# Reshaping a minibinder against an HNH nuclease domain

A phenylalanine juts from a helix of the target, an HNH nuclease domain-containing protein, into a cluster of side chains on a 65-residue minibinder. Aspartates lie close by, and a second target helix offers another phenylalanine, a histidine and serines.

Target sequence: MDAALTRLVWQRAKGCCEYCQTPQAADEIAFQIDHVMARKHGGPTTVDNLCLSCFHCNSSKGSDIATLAPRTRRLVPLFNPRRQEWPRHFRWEGAYQVGRTQIGDATIVLLKINDPFRVDLRETLIEEGVFPPV

Starting binder: DRNMTYEQLVEQSRANASYFDPARLEMLLKVAEKMGPRKRNLFLYFVLDLVKDRRAKGEAAEAAQ

A model of the two together, with the target as the first chain:
């Protein structure tokens, strides 16, 4: 992937994970440029299909593009940072990411966003006055 | 079982990692070594869940062949 595309994706994301908003500066594991729709499923390497993701979201998502919503058990797409607005689907309640929609709820569960380690990290960032990002 | 020791978490992560990239696992274990004891165990529970998820998917794919 060329350097200009890499810089665009990082700059567009403001150095934060586009799923959980954790800043790269707060994480010891390098963030990755990820395909929103995986190449395995025919996802192109273009600005409209790339996002910045932390290790935890990237590893938990794998190649998934949909999952079962927790309460309704309906198959719903995962949040798509290229087509959807983060605040429509999520909000912060302290260090916990909370869904506003079935897509939001399903994304939080699949990506393990509220795993105890991740909540503990965000609690530290909140105490330092640097989370959530503005 | 959130009462495992650090040594048990490392052992269990390796034992369940047959469908997980060995180099990536060793990198994650090295990152864990640099953490304080409580944070380290929380992180290693995430790692254990990750390797178990990959094992479950890998075994399911093999059973379907």
């Amino acid at each position: 992937m060329d350097a200009a595309l890499t810089r665009l994706v990082w700059q567009r994301a403001k150095g934060c994970c586009e799923y959980c908003q954790t800043p790269q500066a707060a994480d010891e594991i390098a963030f990755q440029i990820d395909h929103v729709m995986a190449r395995k499923h025919g996802g192109p390497t273009t600005v409209d299909n790339l996002c910045l993701s932390c290790f935890h979201c990237n590893s938990s998502k794998g190649s998934d593009i949909a999952t079962l919503a927790p309460r309704t058990r309906r198959l719903v797409p995962l949040f798509n940072p290229r087509r959807q607005e983060w605040p429509r689907h999520f909000r912060w309640e302290g260090a916990y990411q909370v869904g506003r929609t079935q897509i939001g709820d399903a994304t939080i569960v699949l990506l393990k966003i509220n795993d105890p380690f991740r909540v503990d990290l965000r609690e530290t960032l909140i105490e330092e006055g640097v989370f959530p990002p503005v | 079982d959130r009462n495992m020791t650090y040594e048990q978490l490392v052992e269990q992560s390796r034992a369940n990692a047959s469908y997980f990239d060995p180099a990536r696992l060793e990198m994650l274990l090295k990152v864990a070594e640099k953490m304080g004891p409580r944070k380290r165990n929380l992180f290693l529970y995430f790692v254990l869940d990750l390797v178990k998820d990959r094992r479950a998917k890998g075994e399911a794919a093999e059973a379907a062949q």

All structures and effects on binding described here come from computer modelling, not from measurement.

The binder initially engages mostly through helix 3, which runs from target F117 and D120 past H56 to S59, while helix 2 meets target F55. Each round makes substitutions in the incumbent, the best design so far, and is judged against it.

## Round 1: K39R

Binder K39, in helix 3, rests against target F117. Replacing it with arginine is predicted to be beneficial, and the variant becomes the incumbent. R39 keeps the F117 contact and adds a salt bridge to target D120 and a hydrogen bond to T124. Its broad guanidinium group probably reaches polar partners that lysine's single amine cannot span.

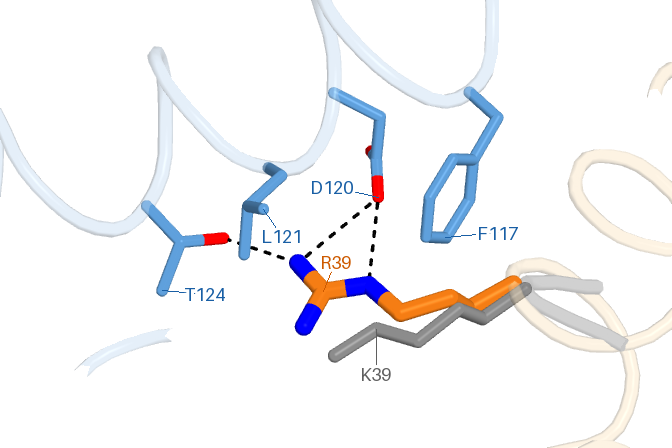
K39R is shown with the old side chain in gray, the new one in orange, and target F117, D120, L121 and T124 in blue. The close-ups each come from a single predicted structure, whose polar contacts are dashed; the text counts only contacts that most of the models share.

## Round 2: L50F

Farther along helix 3, L50 lies against target F55 and S59. Phenylalanine here is computed to be strongly unfavorable, so leucine stays. The variant cannot be placed reliably on the target; one possibility is that the rigid ring is too bulky for this spot.

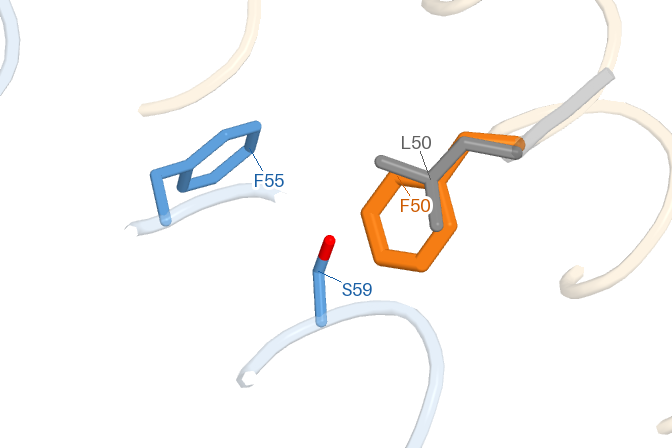
L50F is shown beside target F55 and S59.

## Round 3: L42V

Valine replaces L42, a helix 3 residue touching target F117 and D120. The result is a large predicted loss, and the incumbent stands. No dependable bound structure emerges. Valine is shorter and branches next to the backbone, which may cost both reach and helix stability.

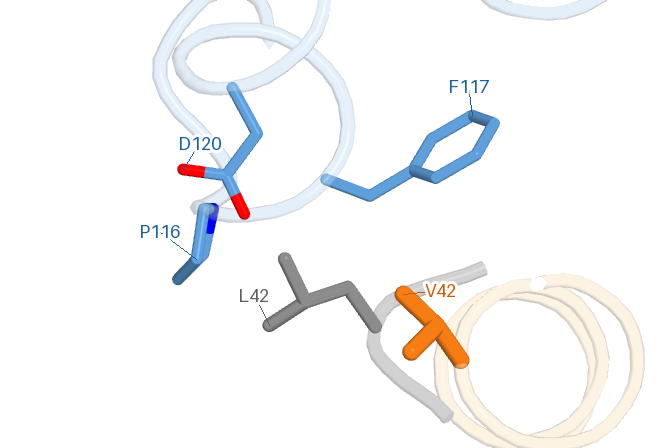
L42V appears with target P116, F117 and D120.

## Round 4: F20Y and R24L

Binder loop residue F20, which has no lasting target contact, becomes tyrosine, while R24, lying against target F55 from helix 2, becomes leucine. The pair is expected to enhance affinity and is carried forward. Y20 grazes target F55 and S59, L24 retains the F55 contact, and binder L42 now also meets target P116. Leucine plausibly suits the aromatic surface better than a charged residue does, though neither substitution is tested alone.

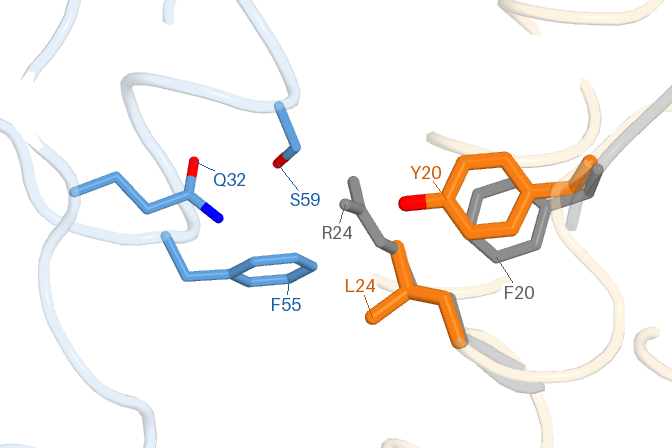
F20Y and R24L are drawn with target Q32, F55 and S59.

## Round 5: M35Y and L42T

M35Y alters a binder loop residue touching target F117, and L42T alters the leucine that covers target P116, F117 and D120. Together they are predicted to be deleterious and are set aside. Y35 reaches target E28 as well as F117, but T42 retains only F117. As with valine, a short, branched residue at 42 is the likely problem, although the pairing leaves this uncertain.

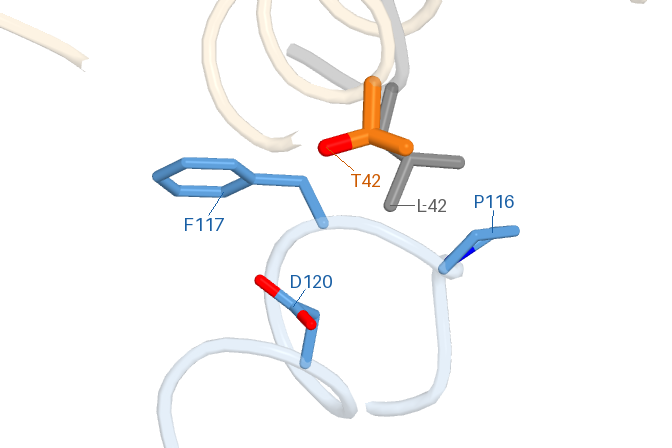
L42T is shown near target P116, F117 and D120.

## Round 6: R39A and L50F

R39A truncates the arginine that contacts target F117, L121, D120 and T124, while L50F enlarges the leucine beside target F55 and S59. Affinity is expected to fall sharply, and neither is kept. The modelled complex is too uncertain to interpret. Because L50F alone gives a large predicted loss, the cost of alanine cannot be separated out.

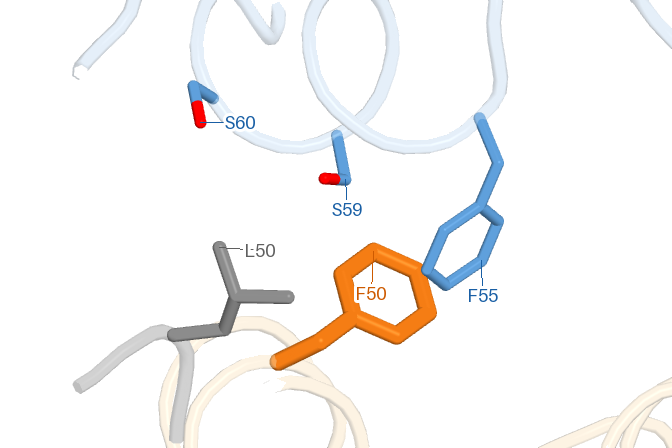
L50F is pictured with target F55, S59 and S60.

## Round 7: L28G and L50F

Glycine replaces L28, which leans on target F55 from helix 2, and L50F again changes the neighbor of target F55 and S59. This combination is computed to be highly unfavorable and is discarded. It yields no trustworthy binding arrangement. Glycine removes a nonpolar side chain and tends to loosen helices, but L50F could account for the outcome by itself.

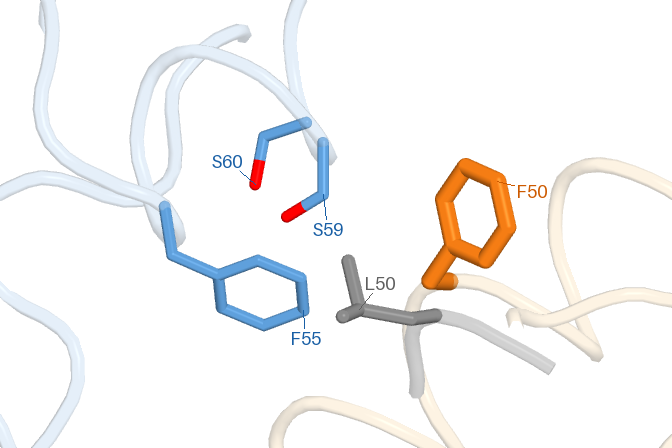
L50F is shown with target F55, S59 and S60, with the variant overlaid on the earlier design's pose.

## Round 8: F43Y

F43, in helix 3, sits among target I29, H56 and F117. Adding a hydroxyl to make tyrosine is predicted to be roughly neutral, so the incumbent keeps phenylalanine. Y43 holds H56 and F117 but loses I29, while binder F46 picks up target R118 and binder L50 gains target S60 and K112. These shifts may offset one another.

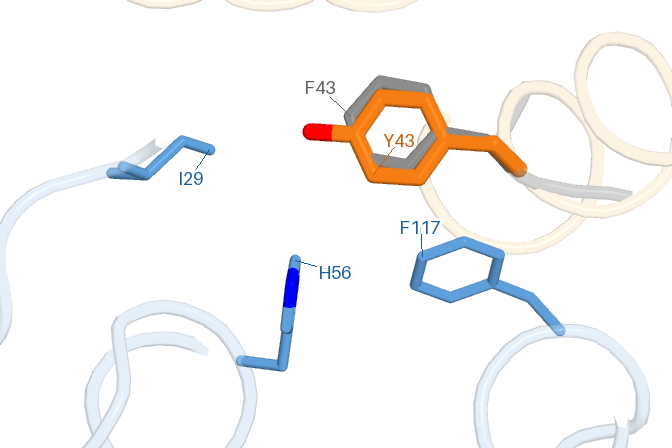
F43Y appears among target I29, H56 and F117.

## Round 9: R39K

Lysine returns in place of R39, which spans target F117, L121, D120 and T124. The reversal is expected to reduce affinity, and arginine remains. K39 only brushes F117, D120 and T124. This agrees with round 1 and suggests that arginine's reach and hydrogen bonding matter beyond its positive charge.

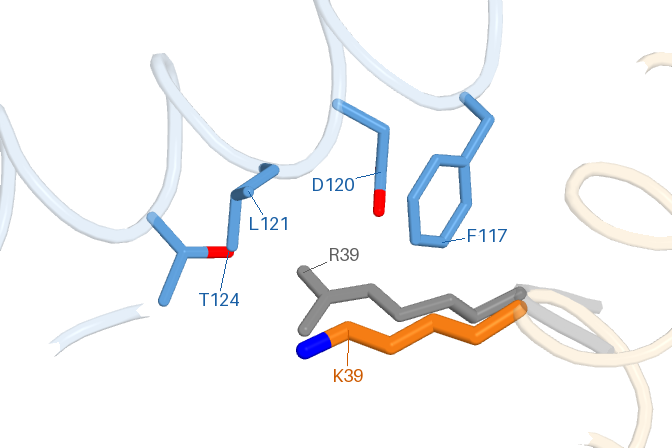
R39K is drawn with target F117, D120, L121 and T124.

## Round 10: R38M and R39K

Binder R38 and R39, neighbors in helix 3, both form salt bridges with target D120. Changing them to methionine and lysine, respectively, brings a large predicted loss, so both arginines stay. No reliable placement is found for the variant. The drop exceeds that of R39K alone, suggesting that the charge of R38 also helps, at least when position 39 is weakened.

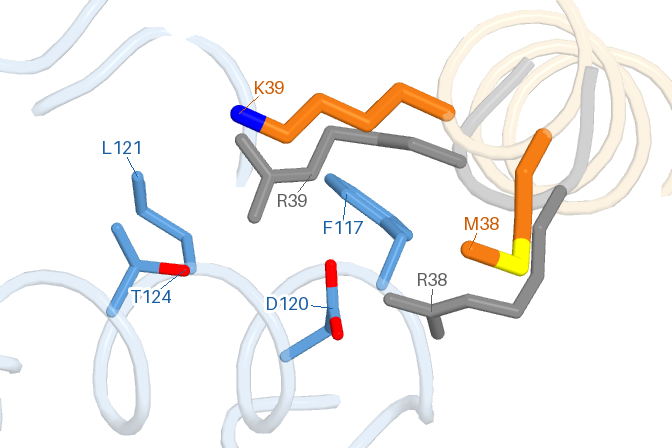
R38M and R39K are shown facing target F117, D120, L121 and T124.

## Round 11: Y20L

Leucine replaces the binder's loop residue Y20, which lightly touches target F55 and S59. The substitution is computed to be favorable and joins the incumbent. L20 has no persistent target contact, and binder L50 loses its contact with F55. The contacts do not explain this gain.

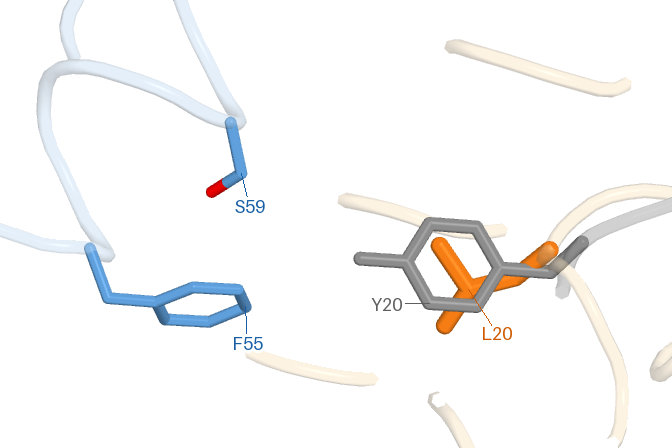
Y20L is pictured with target F55 and S59.

## Round 12: M27I and D53L

M27I changes a helix 2 residue that grazes target I29, and D53L changes a helix 3 aspartate salt-bridged to target K112. The pair is predicted to be strongly deleterious and is dropped. I27 makes no lasting contact, while L53 only skims target S60 and K112. Putting a nonpolar group beside that lysine may be costly, but the isoleucine could also contribute.

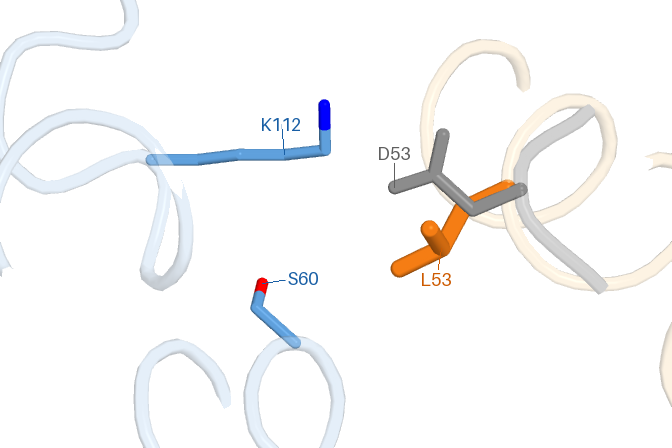
D53L is shown next to target S60 and K112.

## Round 13: R54E

R54, in helix 3, donates a hydrogen bond to the backbone of target S59. Glutamate in its place is expected to reduce affinity greatly, leaving the incumbent unchanged. The variant's position on the target is uncertain. A carboxylate cannot donate that bond, and its charge may be unwelcome near binder D53 and target D64.

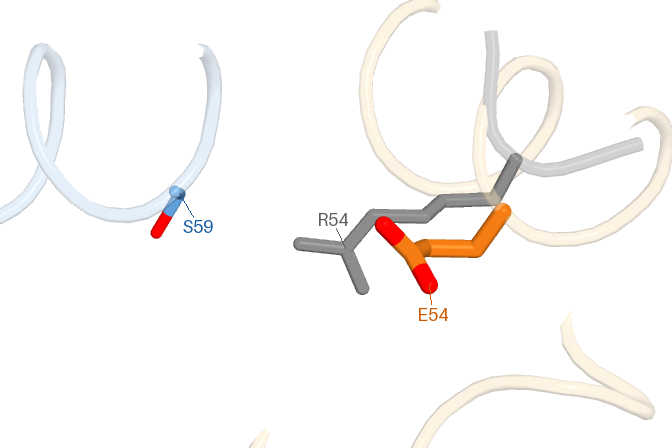
R54E appears beside target S59.

## Round 14: R38N and R54T

Asparagine replaces R38, a salt-bridge partner of target D120, and threonine replaces R54, which bonds to the target S59 backbone. The outcome is a predicted loss, and neither is adopted. Both new residues lack steady target contacts, probably because they are too short. Binder F46 also loses target K112, and binder K57 its salt bridge to target D64. New packing of binder M27 on target I29 and binder L50 on target F55 apparently does not compensate.

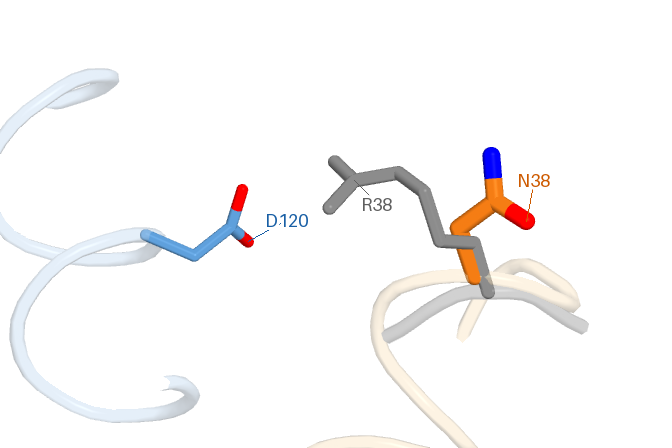
R38N is drawn with target D120.

## Round 15: L28M

L28, against target F55 in the incumbent, becomes methionine. This is computed to be unfavorable, so leucine is retained. M28 still touches F55, leaving no obvious cause in the contacts; the more flexible chain may simply fit the ring less snugly.

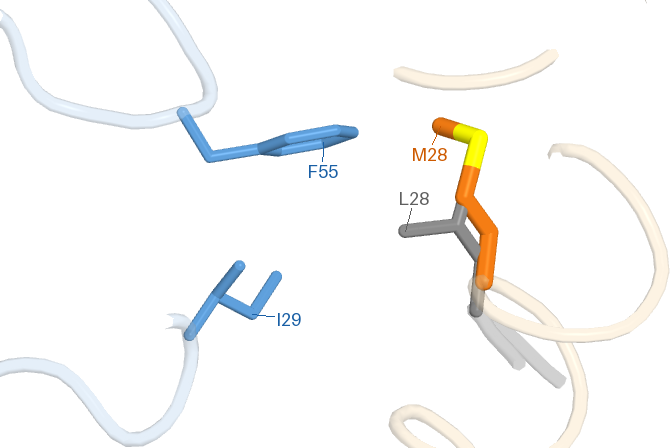
L28M is shown with target I29 and F55.

## Round 16: M35Y and F46W

M35Y again changes the loop residue on target F117, now alongside F46W in helix 3, where phenylalanine contacts target H56, K112 and D115. The pair is predicted to be beneficial and forms the new incumbent. Y35 touches target E28 and F117, while W46 meets target F55, H56 and D115. The salt bridges from binder D53 to target K112 and binder K57 to target D64 disappear. Broader aromatic coverage may outweigh them, though the credit cannot be assigned to either substitution.

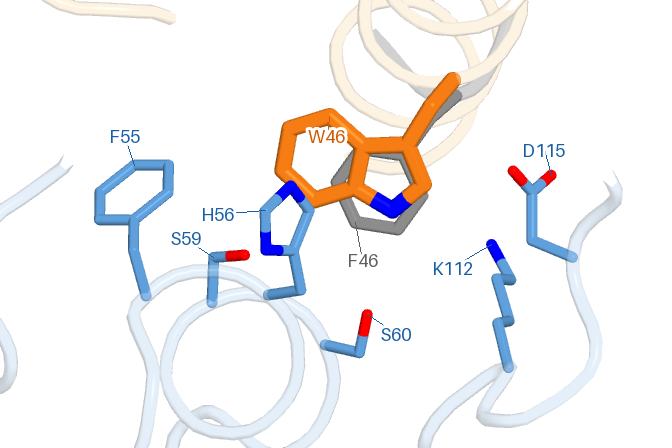
F46W appears among target F55, H56, S59, S60, K112 and D115.

## Round 17: W46H

Histidine replaces W46, which lies against target F55, H56 and D115. The change is expected to reduce affinity, and tryptophan stays. H46 hydrogen-bonds to H56 and touches target D115 and F117, but no longer reaches F55. Binder V31 gains target E28, while binder R54 loses its bond to target S59. The large indole surface seems more useful here than an added polar bond.

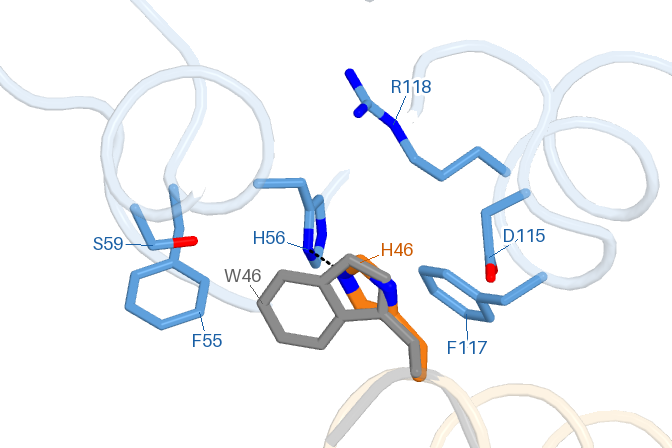
W46H is drawn with target F55, H56, S59, D115, F117 and R118.

## Round 18: R39K and W46F

Two starting residues return: lysine for R39, which engages target F117, L121, T124 and both the side chain and backbone of D120, and phenylalanine for W46, on target F55, H56 and D115. The combination is computed to be unfavorable and is not kept. K39 retains only F117 and the D120 salt bridge, and F46 misses F55, although binder L50 regains F55 and binder D53 pairs again with target K112. Since R39K alone is a predicted loss in round 9, this does not isolate the value of tryptophan.

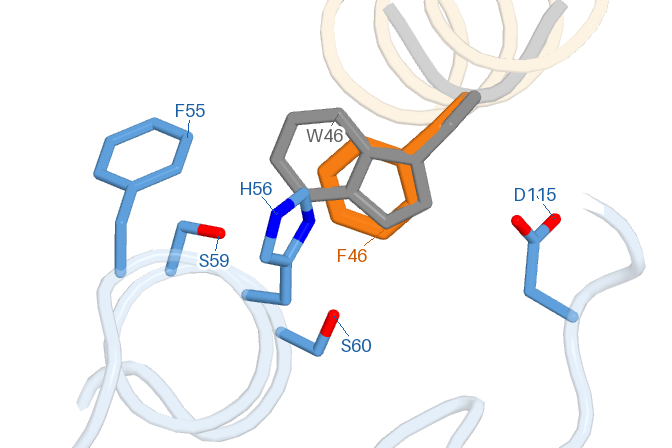
W46F is pictured with target F55, H56, S59, S60 and D115.

## Round 19: W46H and L50Q

W46H changes the ring on target F55, H56 and D115, and L50Q changes a leucine that now only brushes target S59. A large predicted loss follows, and the incumbent holds. H46 hydrogen-bonds to target H56, Q50 bonds to target S59 and S60, and binder D53 recovers its salt bridge. However, position 46 loses F55 and binder R54 its backbone bond. The drop is steeper than for W46H alone, perhaps because glutamine's new bonds do not repay the cost of shedding water.

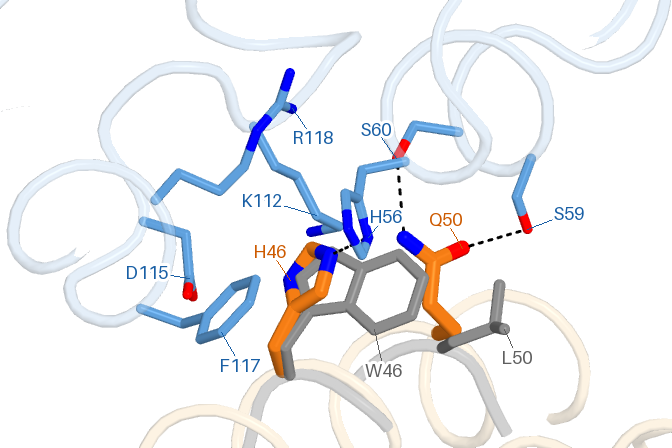
W46H and L50Q are shown with target H56, S59, S60, K112, D115, F117 and R118.

## The resulting design

The best design is the round 16 incumbent, which carries F20L, R24L, M35Y, K39R and F46W. It is predicted to bind far better than the starting design, and its interface is modelled with confidence.

Final binder: DRNMTYEQLVEQSRANASYLDPALLEMLLKVAEKYGPRRRNLFLYWVLDLVKDRRAKGEAAEAAQ

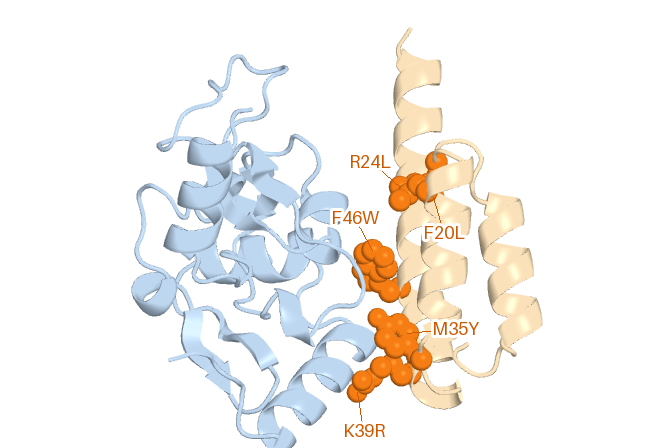
The final complex is shown with the target in pale blue, the binder in pale orange, and side chains that differ from the start as orange spheres.

## What this target wants from a binder

Around target F117 and D120, the predictions favor nonpolar packing bordered by arginines. Binder R39 has the clearest support, with R38 sharing D120. Position 42 does best with leucine, and position 43 accepts phenylalanine or tyrosine. Y35 extends this patch toward target E28, which also pairs with binder K34.

Around target F55 and H56, they favor leucines at binder positions 24 and 28 and a large aromatic at 46, bearing in mind that L24, Y35 and W46 each arrive in a paired substitution. Near target S59, they favor leucine at 50 and an arginine at 54 that can reach the backbone. Leucine is also preferred to tyrosine at 20, for no evident structural reason.

The predictions argue against short, branched residues at 42, phenylalanine or glutamine at 50, methionine at 28, a negative charge at 54, and shortening the arginines that face D120. Extra hydrogen bonds bring no predicted gain when they come at the expense of the nonpolar side chains at 46 and 50.